A lone tryptophan, set in a short helix near the start of the chain, marks the centre of this binding site on a phosphopantetheine-binding protein from Mycolicibacterium.

The target sequence is: MRGSEPPRLGSWALAAEPTVAQPVSEPDSSGDAYCPPATLIEQIVASIYAEVLGVDRVGVEESFFDSGGDSISAMRAIAAINAALDVELTVLTLFESPSVRSLAQQLENTPAQ

The starting antibody Fv is: VH: EVKLQQSGAELVKPGASVKLSCTASGFPDRNYFIHWVKQRPGQGLEWIGRILVRFSSTKYDPKFQGKATITVDMYSNIAYLRLTSLTSEDTAVYYCGRVGDEGYIDLWGAGTTVTVSS VL: DIELTQSPSSVPVTLGESVSISCRSSTSLLYNDGYNYLYWFLQRPGQSPQLLIYYASNRFSGVSDRFSGSGSGTDFTLRISRVEAGDFGVYYCLQMLDLPLTFGSGTKLEIK

Modelled complex:
């Protein structure tokens, strides 16, 4: 069983400055329980989703679009992920794998270079 | 058992380059960070930079831009620190440290001593 | 750069005494997730650093409960109760909030 506590990463792991976005209430889940990130890649993606969406946190099984995302914020999220990880995802990847977990699985399986 | 094995001591001349290695063993994947830290004789710890191994994604302290280059061979899980244009200021012990899924540096190599002798 | 100021620079201690070590940050280390990105390491003579405390107050696995971390924002303290021979060395705080990562200057704990 994986540890129950998600990795906590400061901006050293991300591309974005540690700017405090205006706080918002946690998004209303459609009944799904919060599932915290379990891996470094999941935490990086979840942190980017949360920042782009202006929420405190995003569970790894929640769709980016169910959490208030749209096409514009999806493009911002992909750009931030590409900058943070030095990868070349397209926004199509996010549409096809919109949850933190599904996108992280794509990234964790990406061949090096 | 998980560990970081660092390469042996280096005695080098000013103006030369050196490449230090840090081998990660006992780890199941390539989704981790390797950080490099410098410690001059009798002095404190100074962060150089880090690499996210899976993607060869690097960040550096601006003070080490042009001095240090961090690379990785992710198939062998060996991270490298290359130091160029060596001067006496580069004489130090260089440590590698790892950040895994816990999110903090919980494992360190034993360090590699570099001595730059004029 | 975030600057960490440790005090004192050294402290002589008799075995069995308790001691406190201070780390002050030039900017708050309390991130928007409610965590302080401040860590404590011990470097024994001739050895590499070892992690003691993460997120200001959490003991790393296997670290004695004689070590405790406290503080938030800019002021942090490491307390060592009932000092043992293995506790002597240099203690460093580290911030891992923002680039570049920065260490404090160190506090040397030495036998009185």
């Amino acid at each position: 069983m994986r540890g129950s506590e998600p990795p906590r990463l400061g901006s050293w792991a991300l591309a974005a400055e540690p700017t405090v976005a205006q706080p918002v209430s946690e998004p209303d889940s459609s009944g799904d329980a919060y599932c915290p990130p379990a891996t470094l890649i999941e935490q990086i993606v979840a942190s980017i989703y949360a920042e782009v969406l202006g929420v405190d946190r995003v569970g790894v099984e929640e769709s980016f679009f169910d959490s208030g995302g749209d096409s514009i914020s999806a493009m911002r999220a992909i750009a931030a992920i590409n900058a943070a990880l030095d990868v070349e995802l397209t926004v199509l990847t996010l549409f096809e794998s919109p949850s933190v977990r599904s996108l992280a699985q794509q990234l964790e399986n990406t061949p090096a270079q | 058992e998980v560990k970081l094995q660092q390469s042996g001591a280096e005695l080098v001349k000013p103006g030369a380059s050196v490449k230090l290695s840090c081998t990660a063993s006992g780890f199941p994947d390539r989704n981790y960070f390797i950080h490099w830290v410098k410690q001059r004789p009798g002095q404190g710890l100074e962060w150089i930079g880090r690499i996210l191994v899976r993607f060869s994604s690097t960040k550096y302290d601006p003070k080490f831009q042009g001095k240090a280059t961090i690379t990785v061979d992710m198939y062998s899980n060996i991270a490298y620190l290359r130091l160029t244009s060596l001067t006496s200021e580069d004489t130090a012990v260089y440590y590698c440290g790892r950040v895994g899924d816990e999110g903090y540096i919980d494992l360190w190599g034993a360090g590699t001593t570099v001595t730059v002798s004029s | 750069d975030i600057e960490l100021t440790q005090s004192p620079s050294s402290v002589p201690v008799t075995l069995g005494e308790s001691v406190s070590i201070s780390c002050r940050s030039s900017t708050s280390l309390l991130y928007n997730d409610g965590y302080n990105y401040l860590y404590w390491f011990l470097q024994r003579p001739g050895q590499s650093p070892q992690l003691l405390i993460y997120y200001a107050s959490n003991r790393f696995s296997g670290v004695s409960d004689r070590f405790s971390g406290s503080g938030s924002g800019t002021d942090f303290t490491l307390r060592i109760s009932r000092v043992e021979a293995g506790d002597f060395g240099v203690y460093y705080c580290l911030q891992m909030l923002d680039l570049p990562l920065t260490f404090g200057s160190g506090t040397k704990l030495e036998i009185k």

Numbering is sequential along each chain, without an antibody scheme. Antibody residues are labelled heavy or light, and unlabelled residues belong to the target. All structures and outcomes here are computed, and only experiments could confirm them.

Both antibody chains surround Trp12. The light chain also covers Arg8 through Ser11, while the heavy chain reaches Thr39, Leu40 and a hydrophobic patch of Leu85, Val87 and Leu107. Each design is made from, and compared with, the best so far, called the template.

The first design combines heavy E102R in CDR-H3 with light Y37L in CDR-L1. The glutamate grazes Pro7 and Arg8, while the tyrosine lies along Arg8, Leu9 and Gly10 and hydrogen-bonds to the Leu9 backbone. The design ranks better and becomes the template. Heavy Arg102 only brushes Pro7, light Leu37 keeps the Arg8 contact, and light Tyr31 takes over the bond to Leu9. The smaller leucine may let its neighbour settle in, though either edit could be responsible.

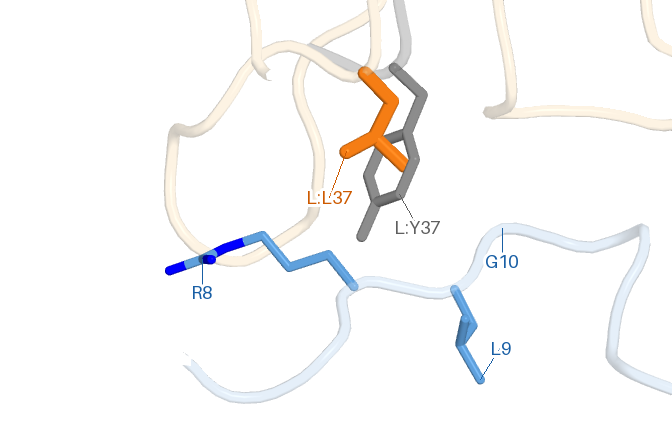
Light Y37L beside Arg8, Leu9 and Gly10, with the old side chain gray, the new one orange and target residues blue. Throughout, dashed lines are the polar contacts of just the one model drawn; only those that persist from model to model count as bonds in the text.

Next come heavy F33Y in CDR-H1 and light L101P in CDR-L3. Both old residues touch Trp12, and the phenylalanine also meets Ala13 and Leu40. The modelled interface improves, and both edits are kept. Heavy Tyr33 rests against Trp12 and Leu40, and light Pro101 against Trp12. No added contact explains the gain, although proline may stiffen its loop.

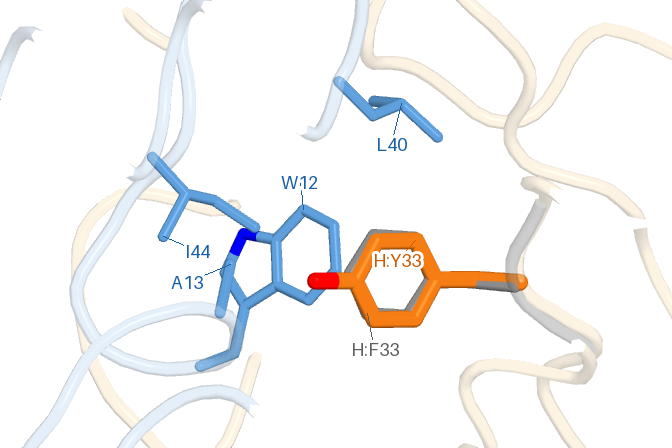
Heavy F33Y with Trp12, Ala13, Leu40 and Ile44.

Heavy N31G removes a CDR-H1 side chain that touches Glu108, and heavy R50Y replaces a CDR-H2 arginine that lies against Trp12 and bonds to its backbone. This design ranks far worse. Heavy Tyr50 preserves both Trp12 interactions, but heavy Gly31 loses Glu108, and heavy Asp101 lets go of Thr39 and Leu40. The damage may therefore spread beyond the edited positions.

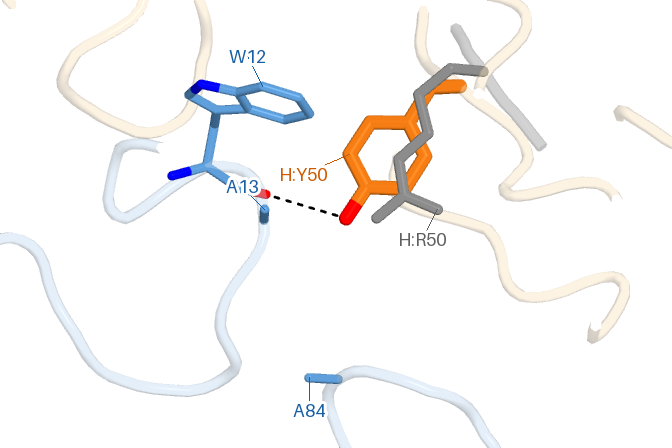
Heavy R50Y with Trp12, Ala13 and Ala84.

Heavy G100A in CDR-H3 is paired with light L99F in CDR-L3. The glycine skims Leu40, while the leucine touches Trp12 and bonds through its backbone to Ser11. The result ranks worse, so the template stands. Heavy Ala100 still only skims Leu40, and light Phe99 adds packing against Ser11. Contacts with Glu108, Thr39 and Leu9 are lost elsewhere, perhaps outweighing the gains.

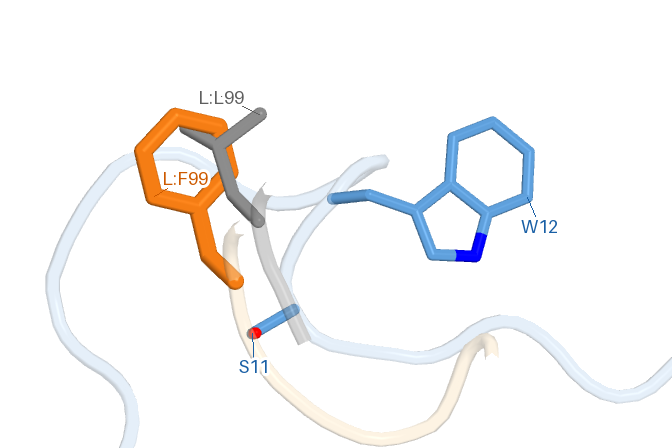
Light L99F with Ser11 and Trp12.

Heavy Y33W enlarges the ring beside Trp12 and Leu40, while heavy F55V shrinks the CDR-H2 residue covering Leu85, Val87 and Leu107. The modelled interface deteriorates sharply. The pose shifts, with heavy Trp33 meeting Leu9, Trp12, Ala13 and Leu92, and heavy Val55 moving to Glu96. Extra bulk at the centre, a lost hydrophobic anchor, or both could displace the antibody.

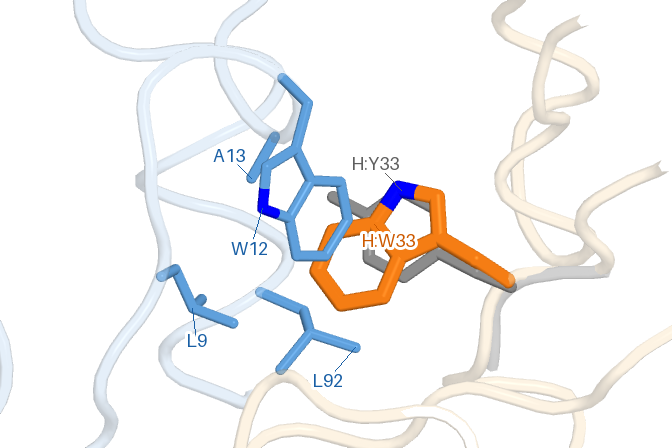
Heavy Y33W with Leu9, Trp12, Ala13 and Leu92, the old binder laid onto the new pose.

Another design joins heavy Y33F, D101S and R102D with light Y31W. Heavy Tyr33 touches Trp12 and Leu40, heavy Asp101 touches Thr39 and bonds to the Leu40 backbone, and heavy Arg102 grazes Pro7 and Arg8. Light Tyr31 lies on Arg8 and Leu9, bonding to the latter's backbone. The combination ranks far worse. Both new rings retain their packing, but light Trp31 lacks the Leu9 bond, and heavy Ser101 and heavy Asp102 make only glancing contact. Losing hydrogen bonds to the target backbone is a plausible cause.

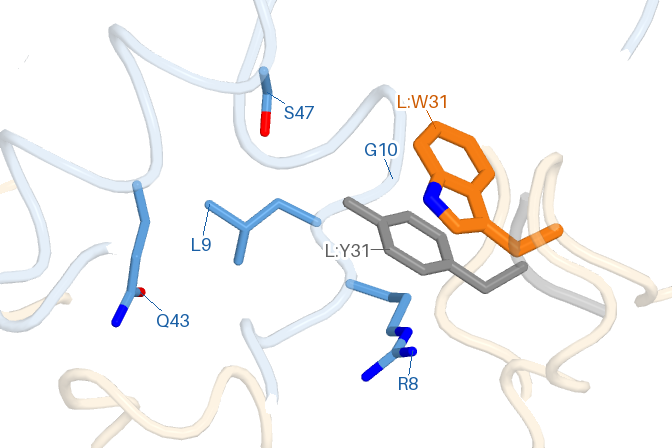
Light Y31W with Arg8, Leu9, Gly10, Gln43 and Ser47.

Heavy G100A and light L99F return, now with heavy V99T and light N32S. Heavy Val99 grazes Trp12 and Leu40, heavy Gly100 skims Leu40, light Leu99 engages Ser11 and Trp12, and light Asn32 has no lasting contact. This design ranks better, and all four edits enter the template. Heavy Thr99 presses against Trp12, light Phe99 covers Ser11 and Trp12, and heavy Tyr33 and heavy Arg50 gain bonds to the Ala13 backbone. Since the returning pair ranks worse alone, one or both added edits make the difference. Threonine, shaped like valine but polar, seems the likelier contributor, as light Ser32 makes no steady contact.

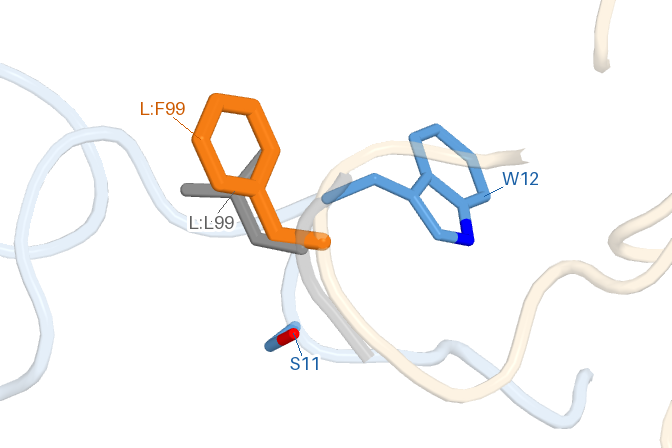
Light L99F beside Ser11 and Trp12.

Heavy Y33F removes the hydroxyl from a residue now bonded to Ala13, and heavy D101L replaces the aspartate at Thr39 and Leu40. The design ranks far worse. Heavy Phe33 keeps its packing without the bond, while heavy Leu101 merely brushes Pro7. Aspartate suits the exposed backbone amides at the start of a helix, where Leu40 sits, and leucine cannot accept such a bond. Both lost polar interactions may matter.

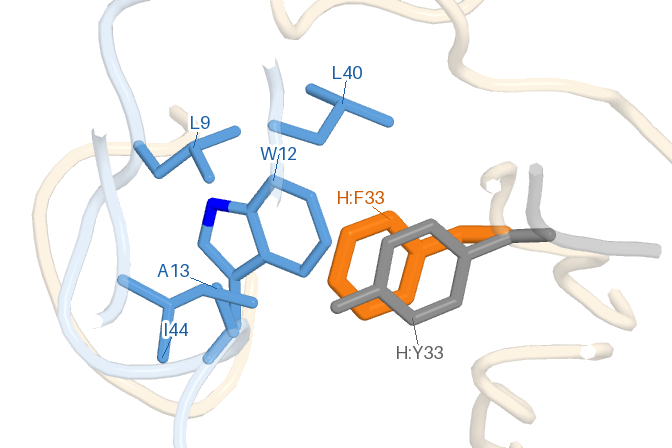
Heavy Y33F with Leu9, Trp12, Ala13, Leu40 and Ile44.

Heavy H35Y in CDR-H1 and heavy T99E in CDR-H3 both alter residues lining the Trp12 pocket. The modelled interface deteriorates severely, and no reliable pose emerges. There are no new contacts to inspect, but a larger ring and a buried charge would each be expected to suit this pocket poorly.

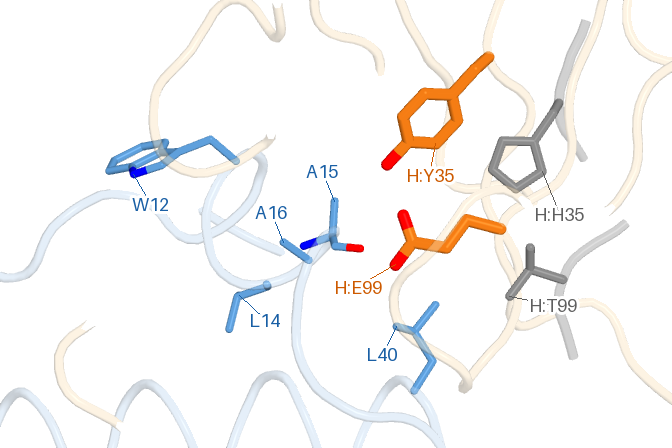
Heavy T99E and H35Y with Trp12, Leu14, Ala15, Ala16 and Leu40.

Heavy F55N and light Y35D exchange aromatic rings for small polar groups. The phenylalanine covers the Leu85 patch, and the CDR-L1 tyrosine lies against Arg8. The pair ranks far worse, leaving the antibody's placement uncertain. Lost aromatic packing is a likely reason, consistent with the earlier design carrying heavy F55V.

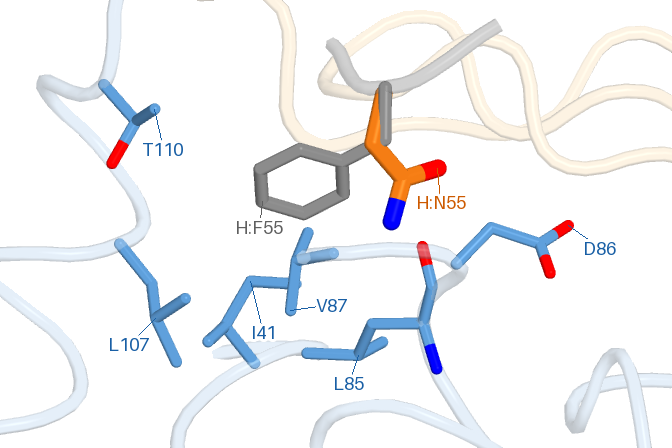
Heavy F55N laid onto the template's pose, with Ile41, Leu85, Asp86, Val87, Leu107 and Thr110.

Heavy D101S and R102E are then combined with light L37Y and D98A. Heavy Asp101 holds Thr39 and Leu40, and light Leu37 touches Arg8, while heavy Arg102 grazes Pro7 and light Asp98 grazes Ser11. The result ranks far worse. Heavy Ser101 bonds through its backbone to Gln43, light Tyr37 bonds to the Arg8 backbone, and the other two remain marginal. These bonds apparently fail to offset the losses, which include the hold on Thr39 and Leu40.

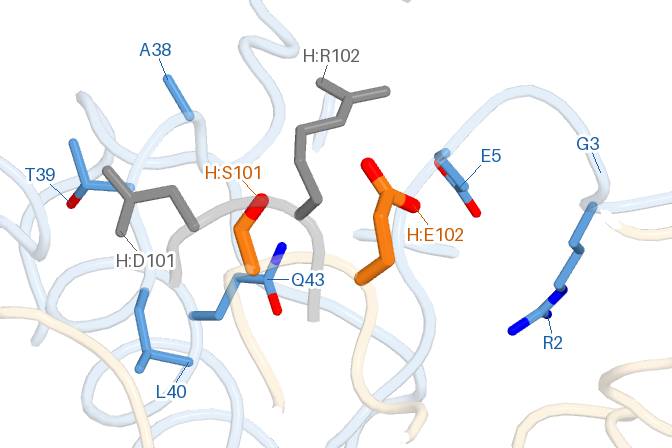
Heavy D101S and R102E with nearby target residues, including Thr39, Leu40 and Gln43.

Light Y55F changes a CDR-L2 tyrosine that touches Arg8 and bonds to its backbone, and light L97R changes a CDR-L3 residue paired backbone to backbone with Ser11. The modelled interface deteriorates greatly. Light Arg97 keeps that pairing, but light Phe55 loses its hydrogen bond, the pose shifts, and heavy Tyr33 loses its bond to Ala13. The missing hydroxyl or a new positive charge near the Arg8 loop could be responsible.

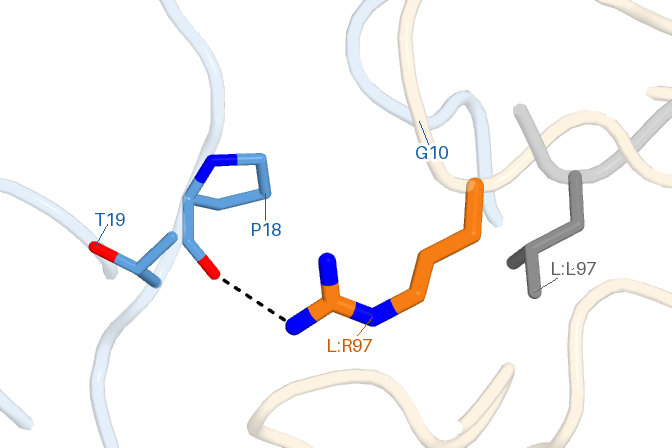
Light L97R with Gly10, Pro18 and Thr19.

Heavy G103R in CDR-H3 accompanies light D98E. The glycine lies just within reach of Pro7, Arg8, Leu9, Trp12 and Leu40, while the aspartate grazes Ser11. This design ranks far worse and has no dependable pose. Aspartate to glutamate is a mild change, so suspicion falls on fitting arginine into the glycine's confined space.

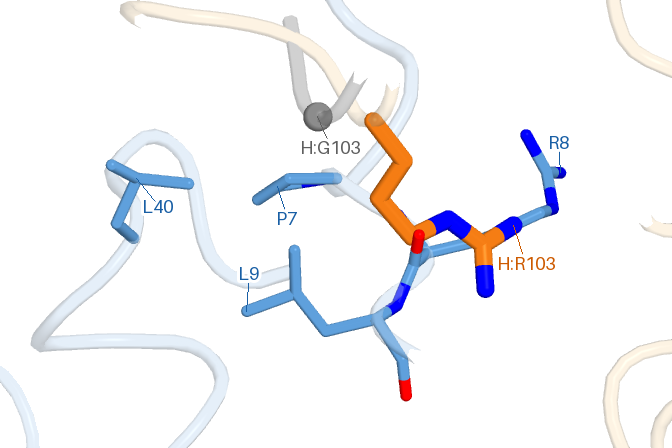
Heavy G103R laid onto the template's pose, with Pro7, Arg8, Leu9 and Leu40.

Heavy S57L replaces a CDR-H2 serine bonded to Asp86, and heavy D101L replaces the aspartate bonded to the Leu40 backbone. The modelled interface deteriorates steeply, with no trustworthy placement. Leucine side chains can supply neither hydrogen bond, which may leave polar target groups covered but unpaired.

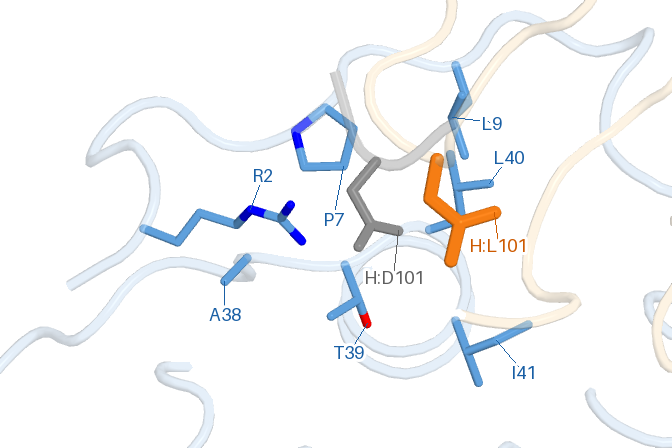
Heavy D101L laid onto the template's pose, with target residues including Pro7, Thr39 and Leu40.

Heavy K59G and G103K remove one lysine and introduce another. Heavy Lys59, in CDR-H2, bonds to the backbones of Ser11 and Leu14 and touches Trp12 and Ala15, while heavy Gly103 sits between the Arg8 loop and Leu40. The design ranks far worse, and its pose is unresolved. Lost lysine contacts may contribute, as may crowding like that suspected for heavy G103R.

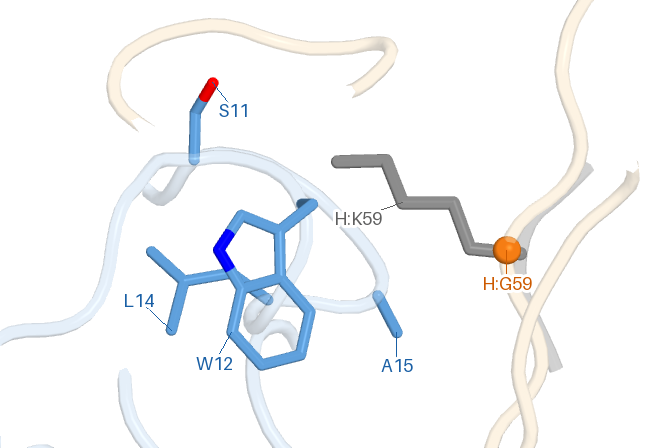
Heavy K59G laid onto the template's pose, with Ser11, Trp12, Leu14 and Ala15.

The best design overall is the seventh, which ranks far better than the start and has a confidently predicted interface. It carries heavy F33Y, V99T, G100A and E102R, and light N32S, Y37L, L99F and L101P.

Its sequence is: VH: EVKLQQSGAELVKPGASVKLSCTASGFPDRNYYIHWVKQRPGQGLEWIGRILVRFSSTKYDPKFQGKATITVDMYSNIAYLRLTSLTSEDTAVYYCGRTADRGYIDLWGAGTTVTVSS VL: DIELTQSPSSVPVTLGESVSISCRSSTSLLYSDGYNLLYWFLQRPGQSPQLLIYYASNRFSGVSDRFSGSGSGTDFTLRISRVEAGDFGVYYCLQMLDFPPTFGSGTKLEIK

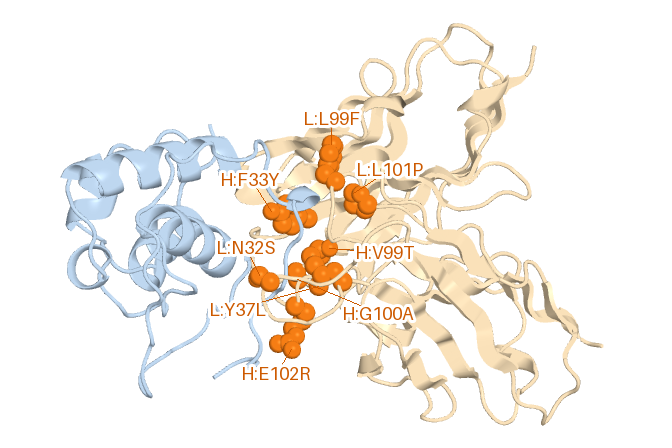
The whole final complex, with the target pale blue, the binder pale orange and side chains that differ from the start as orange spheres.

For this target, the predictions favor a close-fitting pocket around Trp12, lined by heavy Tyr33, His35 and Thr99 and light Met96, Phe99 and Pro101. They also favor side chains that hydrogen-bond to exposed target backbone: heavy Tyr33, Arg50 and Lys59 around the tryptophan, heavy Asp101 at Leu40, heavy Arg54 at Glu108 and Thr110, and light Tyr31 and Tyr55 along the Arg8 loop. At the edges, an aromatic heavy Phe55 covers the hydrophobic patch, a small polar heavy Ser57 meets Asp86, and Arg8 receives packing from light Tyr35 and Leu37 and a salt bridge from light Asp33.

Because the edits come in groups, the cautions are inferences. The predictions favor keeping heavy Gly103 small and avoiding extra bulk or charge on the heavy-chain side of the pocket. They also weigh against shrinking heavy Phe55, removing bonded tyrosine hydroxyls and, most consistently, replacing heavy Asp101.